The target is a response receiver from Geobacter, possibly one domain of a larger protein: MTQQGAIKTRLILIEDEPGHTRLITKNLMKSADVEILPFDTGRRALEYFEGKTAEDLRQHLVVLDINMPGIDGFEVLKRLKGNEATAAVPVIVFTTTDHPDEIRRCYHEGANLYLVKPMDYTAFQVTIDFLAATLTMMRLP

The starting design is a minibinder of 64 residues: SDTLLEKEIAKPLEYLSLDELKRFLEINLRKFKRAKAAGDTIAEIIYGLNFRGAKKAYEKKKAQ

Co-folded model of the target and the binder:
């Protein structure tokens, strides 16, 4: 029996670094009413999307670290944007690299936002707080 | 004055050419309209932020 009418924003966090996962989750849950589903590989994240329709995936957001071991970050982005059911799901690339070729490729593959992870811990927290504020705007009239 | 988030969104977009930024603006406006029509508020917000960041990057590059 499918649950109807109680649709929360669901954030699909594709991130293999446990420290970053913990920091992102902790700070987002303080400030935003989102359900966070963490996946530490692109393969496991893509399995989540299997069989879902575009209607099922409304109010979904992907936060993706493209710079993961196992080299599947660009493939995840390409698969999500190339599939009719998932193509409308916004994807925020949140990653350590700022190489122009990689940024350009992400946008050409359909990334919606590209955010560079600051090396400084305080700056990292500030960036997450801004992301949380953005998600909170969805609840304002 | 610009928010810090808008500045952080615009920085990576500055690597795109004027032509790439024009296409990006057009694509994101279309996606914004579709998200709004579908009632997908998270997508509407994200595409709107994208549009504003790309517009800022475009204006900065055009002024140079």

The site combines nonpolar patches with polar loops. Binder helix 1 lies against target Ile103, Tyr107, Leu113 and Phe130, while helix 2 reaches target Arg104 and Tyr107. Helix 3 covers target Leu61, Pro90 and Met138, and hydrogen bonds to target loop residues Gln59 and Asn112. All structures and outcomes here are computed rather than measured, and real binding may differ.

## Candidate 1: position 4

Binder Leu4, which rests against target Phe130, is mutated to Met. Modelling places this candidate about level with the running best, so Leu4 stays. Met4 makes no lasting contact, which suggests that the leucine's contact contributes little.

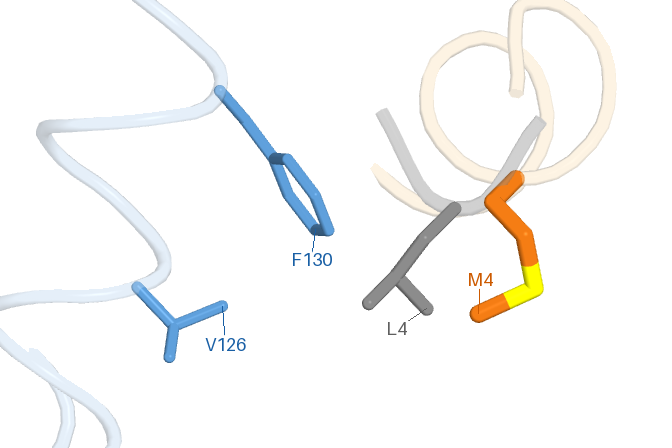
Leu4 to Met near target Val126 and Phe130, with the old side chain gray, the new one orange and target residues blue. Throughout, dashed lines are the polar contacts of just the one model drawn; the text counts only contacts that most of the models share.

## Candidate 2: positions 5, 38 and 42

The binder mutations are Leu5 to Gln, Ala38 to Lys and Ile42 to Pro. Leu5 touches target Phe130, and the Ala38 backbone hydrogen bonds to target Arg58. Ile42 nestles among target Thr9, Gln59, Leu61, Leu135 and Met138, with a backbone hydrogen bond to Gln59.

With these mutations, predicted affinity falls sharply, and none is kept. No reliable binding position emerges. Proline lacks a backbone NH and could disrupt the bond to Gln59, but its effect is not isolated.

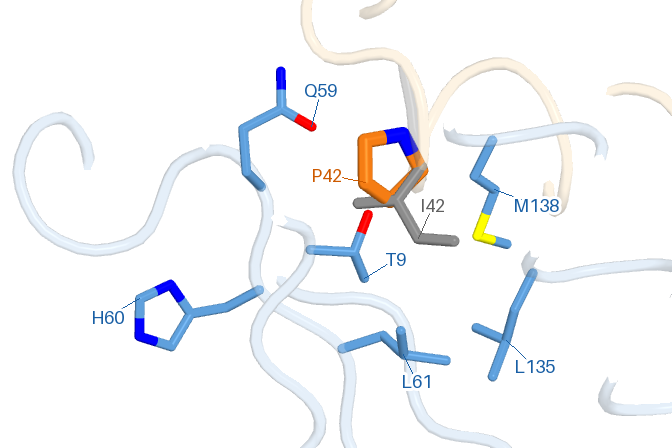
Ile42 to Pro among target Thr9, Gln59, Leu61, Leu135 and Met138.

## Candidate 3: positions 24, 42 and 46

This candidate combines Phe24 to Tyr, Ile42 to Leu and Ile46 to Leu. Binder Phe24 meets target Tyr107, while both isoleucines touch target Leu61, and Ile46 also covers target Pro90 and Leu113.

The running best is predicted to remain the better binder by far. The candidate cannot be placed confidently on the target. Side-chain shape may matter as well as hydrophobicity, although any of these conservative mutations could be responsible.

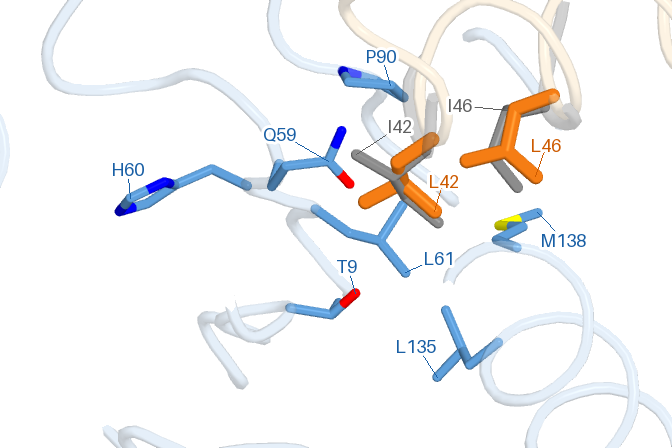
Ile42 to Leu and Ile46 to Leu, with target Gln59, Leu61, Pro90 and Met138.

## Candidate 4: positions 12, 20 and 40

The binder receives Pro12 to Asp, Glu20 to Pro and Asp40 to Leu. Pro12 lies on target Ile103 and Tyr114. Glu20 touches target Arg104 and hydrogen bonds to His108, while Asp40 touches target Arg58 and bonds to the Gln59 backbone.

Computed affinity drops steeply, and the set is discarded. The bound arrangement is uncertain. A charge against a nonpolar patch, a proline in helix 2 and a lost hydrogen bond are all plausible causes.

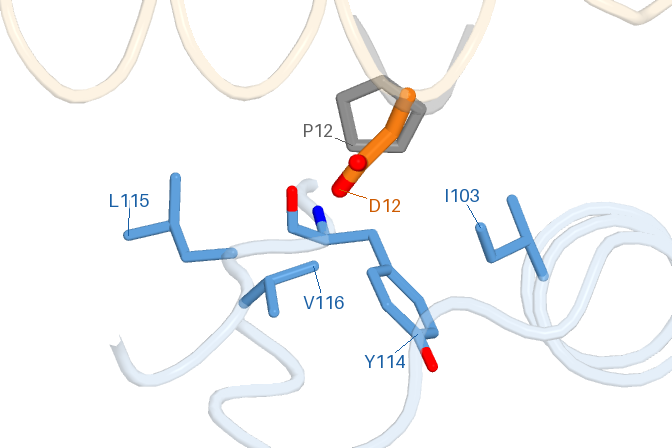
Pro12 to Asp, overlaid on the earlier design's pose beside target Ile103 and Tyr114.

## Candidate 5: position 47

Tyr47 to Phe removes a hydroxyl from binder helix 3. The tyrosine hydrogen bonds to the backbone of target Ala88 and leans on target Asn112.

The prediction puts this candidate far above the running best, which it replaces. Phe47 retains Asn112 and adds target Pro90, although binder Leu49 loses target Thr134 and binder Asn50 loses target Leu113. The ring probably settles better against proline without a hydroxyl, whose hydrogen bond may not repay the cost of leaving water.

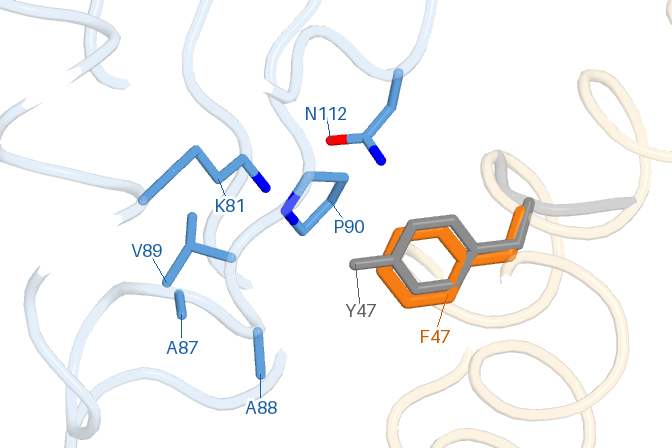
Tyr47 to Phe beside target Ala88, Pro90 and Asn112.

## Candidate 6: position 24

Phe24 to Ser replaces the ring in binder helix 2 that meets target Tyr107. Affinity is expected to decrease greatly, so Phe24 stays. No dependable complex is obtained, but serine is probably too small to replace the ring's packing.

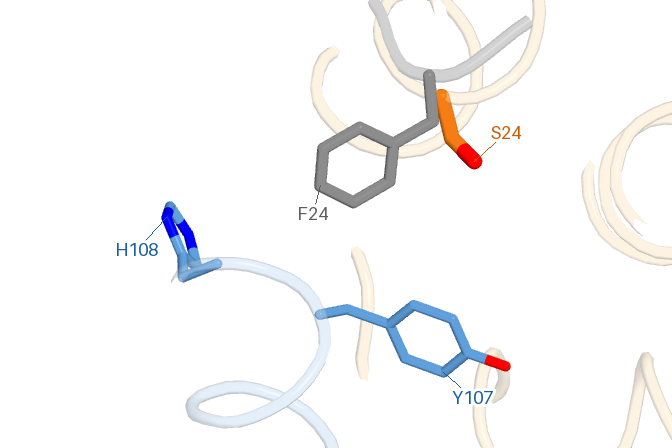
Phe24 to Ser, overlaid on the earlier design's pose near target Tyr107 and His108.

## Candidate 7: positions 20, 41 and 45

The binder mutations are Glu20 to Ile, Thr41 to Tyr and Ile45 to Thr. In the running best, Glu20 forms a salt bridge with target Arg104 and a hydrogen bond with His108. Thr41 bonds to target Gln59 through both backbone and side chain, and Ile45 touches target Met137.

The running best is modelled as much the stronger binder and is retained. Ile20 has no persistent partner. Tyr41 touches target Gln59 and Arg139 but keeps only the backbone bond, Thr45 meets target Met138, and binder Phe47 leaves target Pro90. The lost polar interactions may explain the decline, though the mutations cannot be separated.

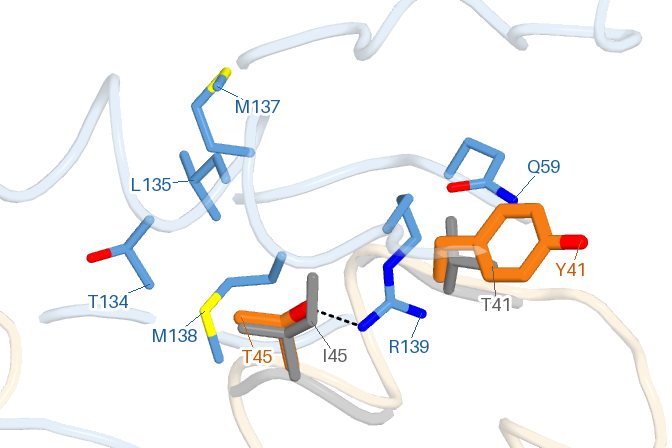
Thr41 to Tyr and Ile45 to Thr, with target Gln59, Met137, Met138 and Arg139.

## Candidate 8: position 15

Binder Tyr15, in helix 1, is mutated to Lys. The tyrosine covers target Pro100 and Ile103, and its backbone bonds to target Arg104. Predicted affinity falls a long way, and Tyr15 stays. The complex has no trustworthy geometry, but a flexible, charged chain is probably a poor substitute for a ring on this nonpolar patch.

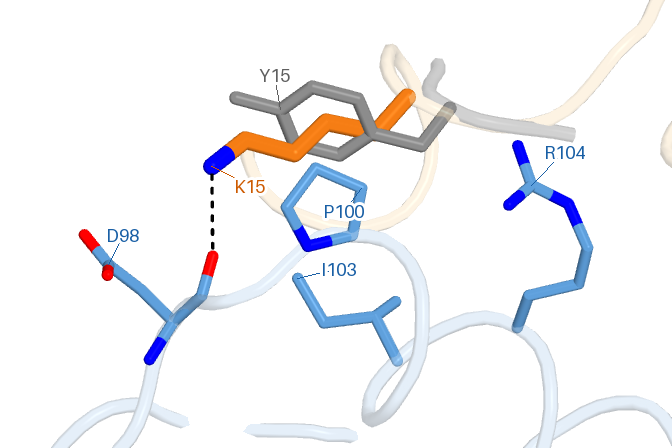
Tyr15 to Lys near target Asp98, Pro100, Ile103 and Arg104.

## Candidate 9: position 20

Glu20 to Trp changes only the binder's partner for target Arg104 and His108. The computation ranks it far below the running best, and it is dropped. Trp20 lies against target Tyr107 instead. Binder Asn50 regains target Leu113, while binder Phe47 loses target Pro90. The added packing apparently cannot replace the salt bridge and hydrogen bond, a reading that also fits Ile20 in candidate 7.

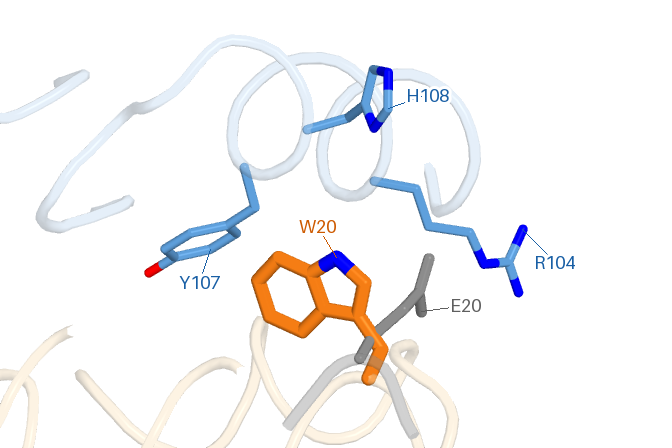
Glu20 to Trp beside target Arg104, Tyr107 and His108.

## Candidate 10: position 26

Glu26 to Lys reverses a charge in binder helix 2, at a position with no stable target contact. Affinity is expected to stay about the same, and Glu26 remains. Lysine finds no partner either, which probably explains the indifference.

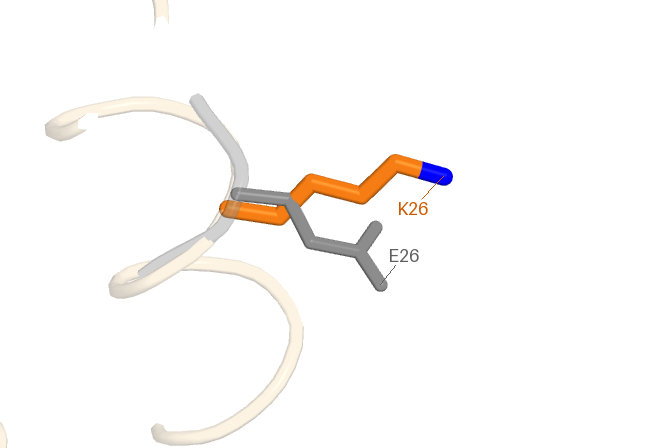
Glu26 to Lys, with no target residue close enough to draw.

## Candidate 11: positions 38, 40 and 41

Ala38 to Gln, Asp40 to Tyr and Thr41 to Tyr alter the turn between binder helices 2 and 3. The original residues all hydrogen bond to a target loop, Ala38 to Arg58 and the others to Gln59.

The running best is predicted to outperform this candidate by a wide margin and stays in place. Gln38 only grazes Arg58, while Tyr40 and Tyr41 rest against Arg58 and Gln59, respectively. Their hydrogen bonds are gone, and binder Ile42 loses target Leu61. A new backbone bond from binder Gly39 to Arg58 seems insufficient compensation.

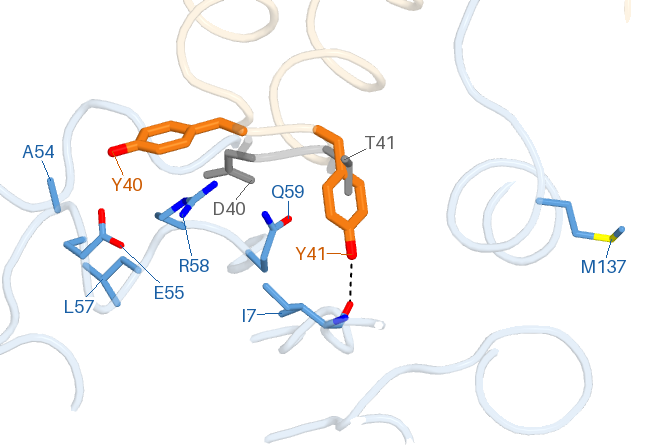
Thr41 to Tyr and Asp40 to Tyr near target Arg58, Gln59 and Met137.

## Candidate 12: position 4

Binder Leu4, which has no consistent target contact in the running best, is mutated to Pro. Modelled affinity rises, and the mutation is carried forward. Pro4 sits against target Phe130, and binder Leu5 gains target Leu131. Proline is often tolerated at the start of a helix, and its rigid ring may hold a contact that flexible leucine and methionine do not sustain.

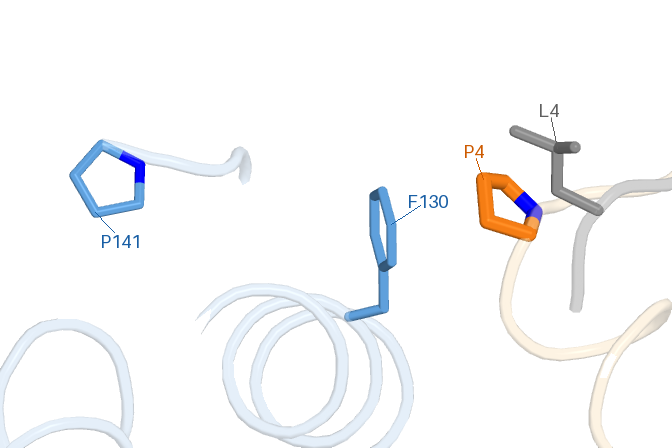
Leu4 to Pro with target Phe130 and Pro141.

## Candidate 13: position 50

Asn50 to Ala shortens a side chain in binder helix 3 that touches target Asn112 and hydrogen bonds to its backbone. Modelling places the candidate above the running best, and it takes over.

Ala50 only brushes target Asn112 and Leu113. However, binder Phe24 now touches Asn112, binder Asn28 hydrogen bonds to it, and binder Lys31 bonds to the backbone of target Ala87. Binder Leu5 loses target Leu131. The smaller residue probably lets helix 2 approach more closely.

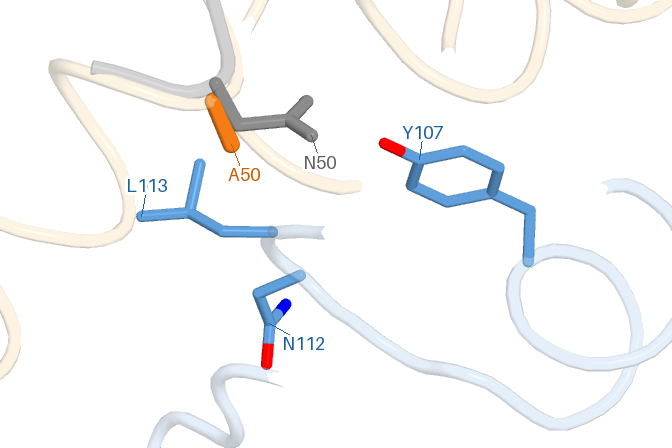
Asn50 to Ala near target Tyr107, Asn112 and Leu113.

## Candidate 14: positions 24, 38 and 50

The binder mutations are Phe24 to His, Ala38 to Leu and Ala50 to Gly. Phe24 contacts target Tyr107 and Asn112. Ala38 now just grazes target Arg58, as Ala50 does target Asn112 and Leu113.

Together they are expected to increase affinity, and all three are kept. His24 preserves the ring contacts and adds a hydrogen bond to the Asn112 backbone. Leu38 lies along Arg58, and Gly50 remains in faint contact. Binder Glu8 gains target Phe130, while binder Ile42 loses target Leu135. A ring that also hydrogen bonds may help, but the gain belongs to the set.

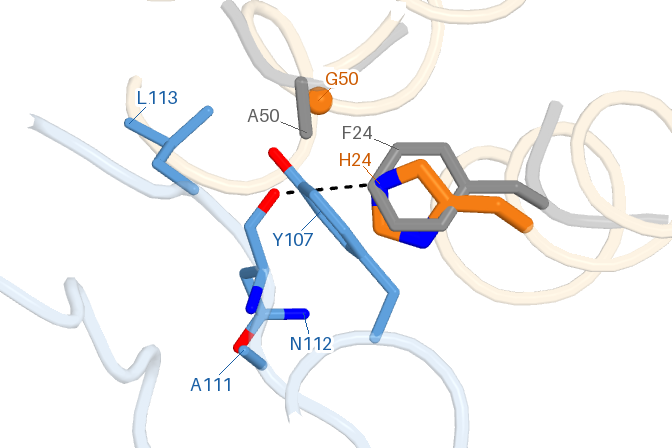
Phe24 to His and Ala50 to Gly, with target Tyr107, Ala111, Asn112 and Leu113.

## Candidate 15: position 45

Ile45 to Trp enlarges a residue in binder helix 3 that touches target Met138. The candidate is predicted to roughly match the running best, so Ile45 stays. Trp45 reaches target Thr134 as well, but binder Leu38 loses target Arg58. The extra bulk seems to fit without net benefit.

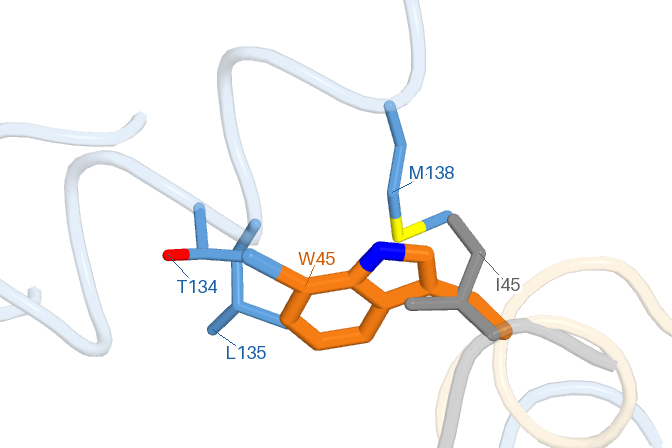
Ile45 to Trp beside target Thr134, Leu135 and Met138.

## Candidate 16: position 38

Binder Leu38, which lies along target Arg58, is mutated to Glu. Computed affinity holds about steady, and Leu38 is retained. Glu38 forms a salt bridge with Arg58, which may be worth no more than the packing it replaces because water competes for both charges.

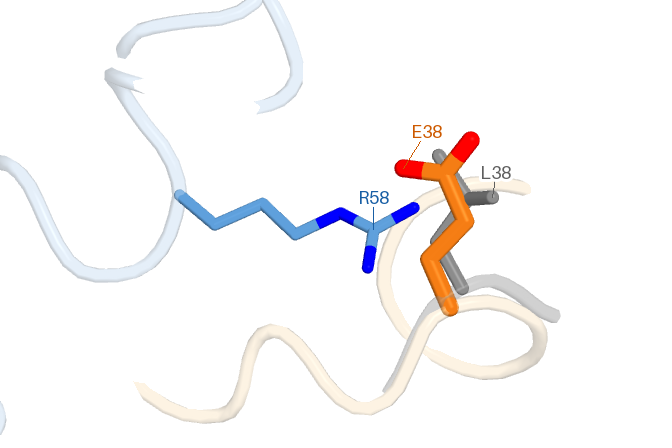
Leu38 to Glu beside target Arg58.

## Candidate 17: position 50

Gly50 to Ala restores a methyl group where the binder skims target Asn112 and Leu113. The prediction is about level with the running best, so Gly50 stays. Ala50 rests against Asn112, binder Gly39 gains a backbone bond to target Gln59 as binder Thr41 loses one, and binder Glu8 leaves target Phe130. Either small residue appears suitable, suggesting that the gain in candidate 14 comes from His24, Leu38 or both.

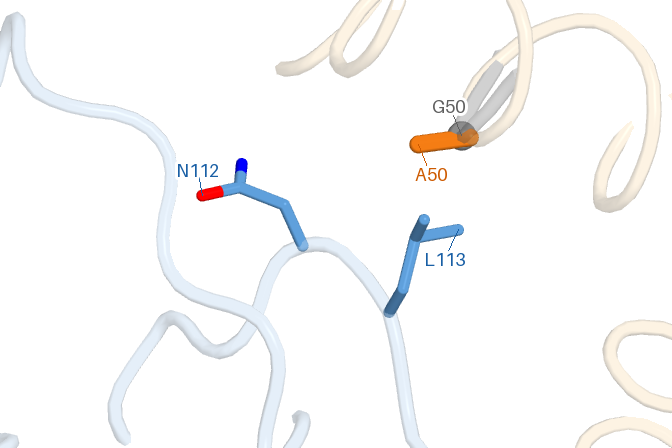
Gly50 to Ala near target Asn112 and Leu113.

## What the predictions favor

The best design overall is candidate 14: SDTPLEKEIAKPLEYLSLDELKRHLEINLRKFKRAKALGDTIAEIIFGLGFRGAKKAYEKKKAQ

It carries Leu4 to Pro, Phe24 to His, Ala38 to Leu, Tyr47 to Phe and Asn50 to Gly. It is predicted to bind far better than the start, with a confidently modelled interface.

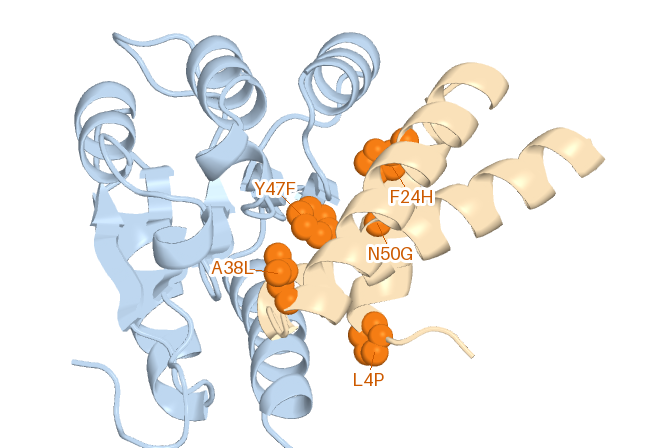
The final complex, with the target pale blue, the binder pale orange and side chains that differ from the start shown as orange spheres.

The predictions favor a nonpolar face on binder helix 3, with Phe47 against target Pro90 and Ala or Gly at position 50 beside target Asn112. Binder Ile42 and Ile46 are best retained, although they are varied only in combinations. Elsewhere on the binder, the favored residues are Pro4 against target Phe130, Tyr15 over target Pro100 and Ile103, and a His or Phe ring at position 24 against target Tyr107.

The favored polar anchors are binder Glu20, paired with target Arg104, and probably binder Asp40 and Thr41, bonded to target Gln59. Binder positions 26, 38 and 45 allow some variation. The predictions argue against trading those anchors for bulky side chains, removing the rings at 15 or 24, or keeping Tyr47 and Asn50 merely because they make hydrogen bonds.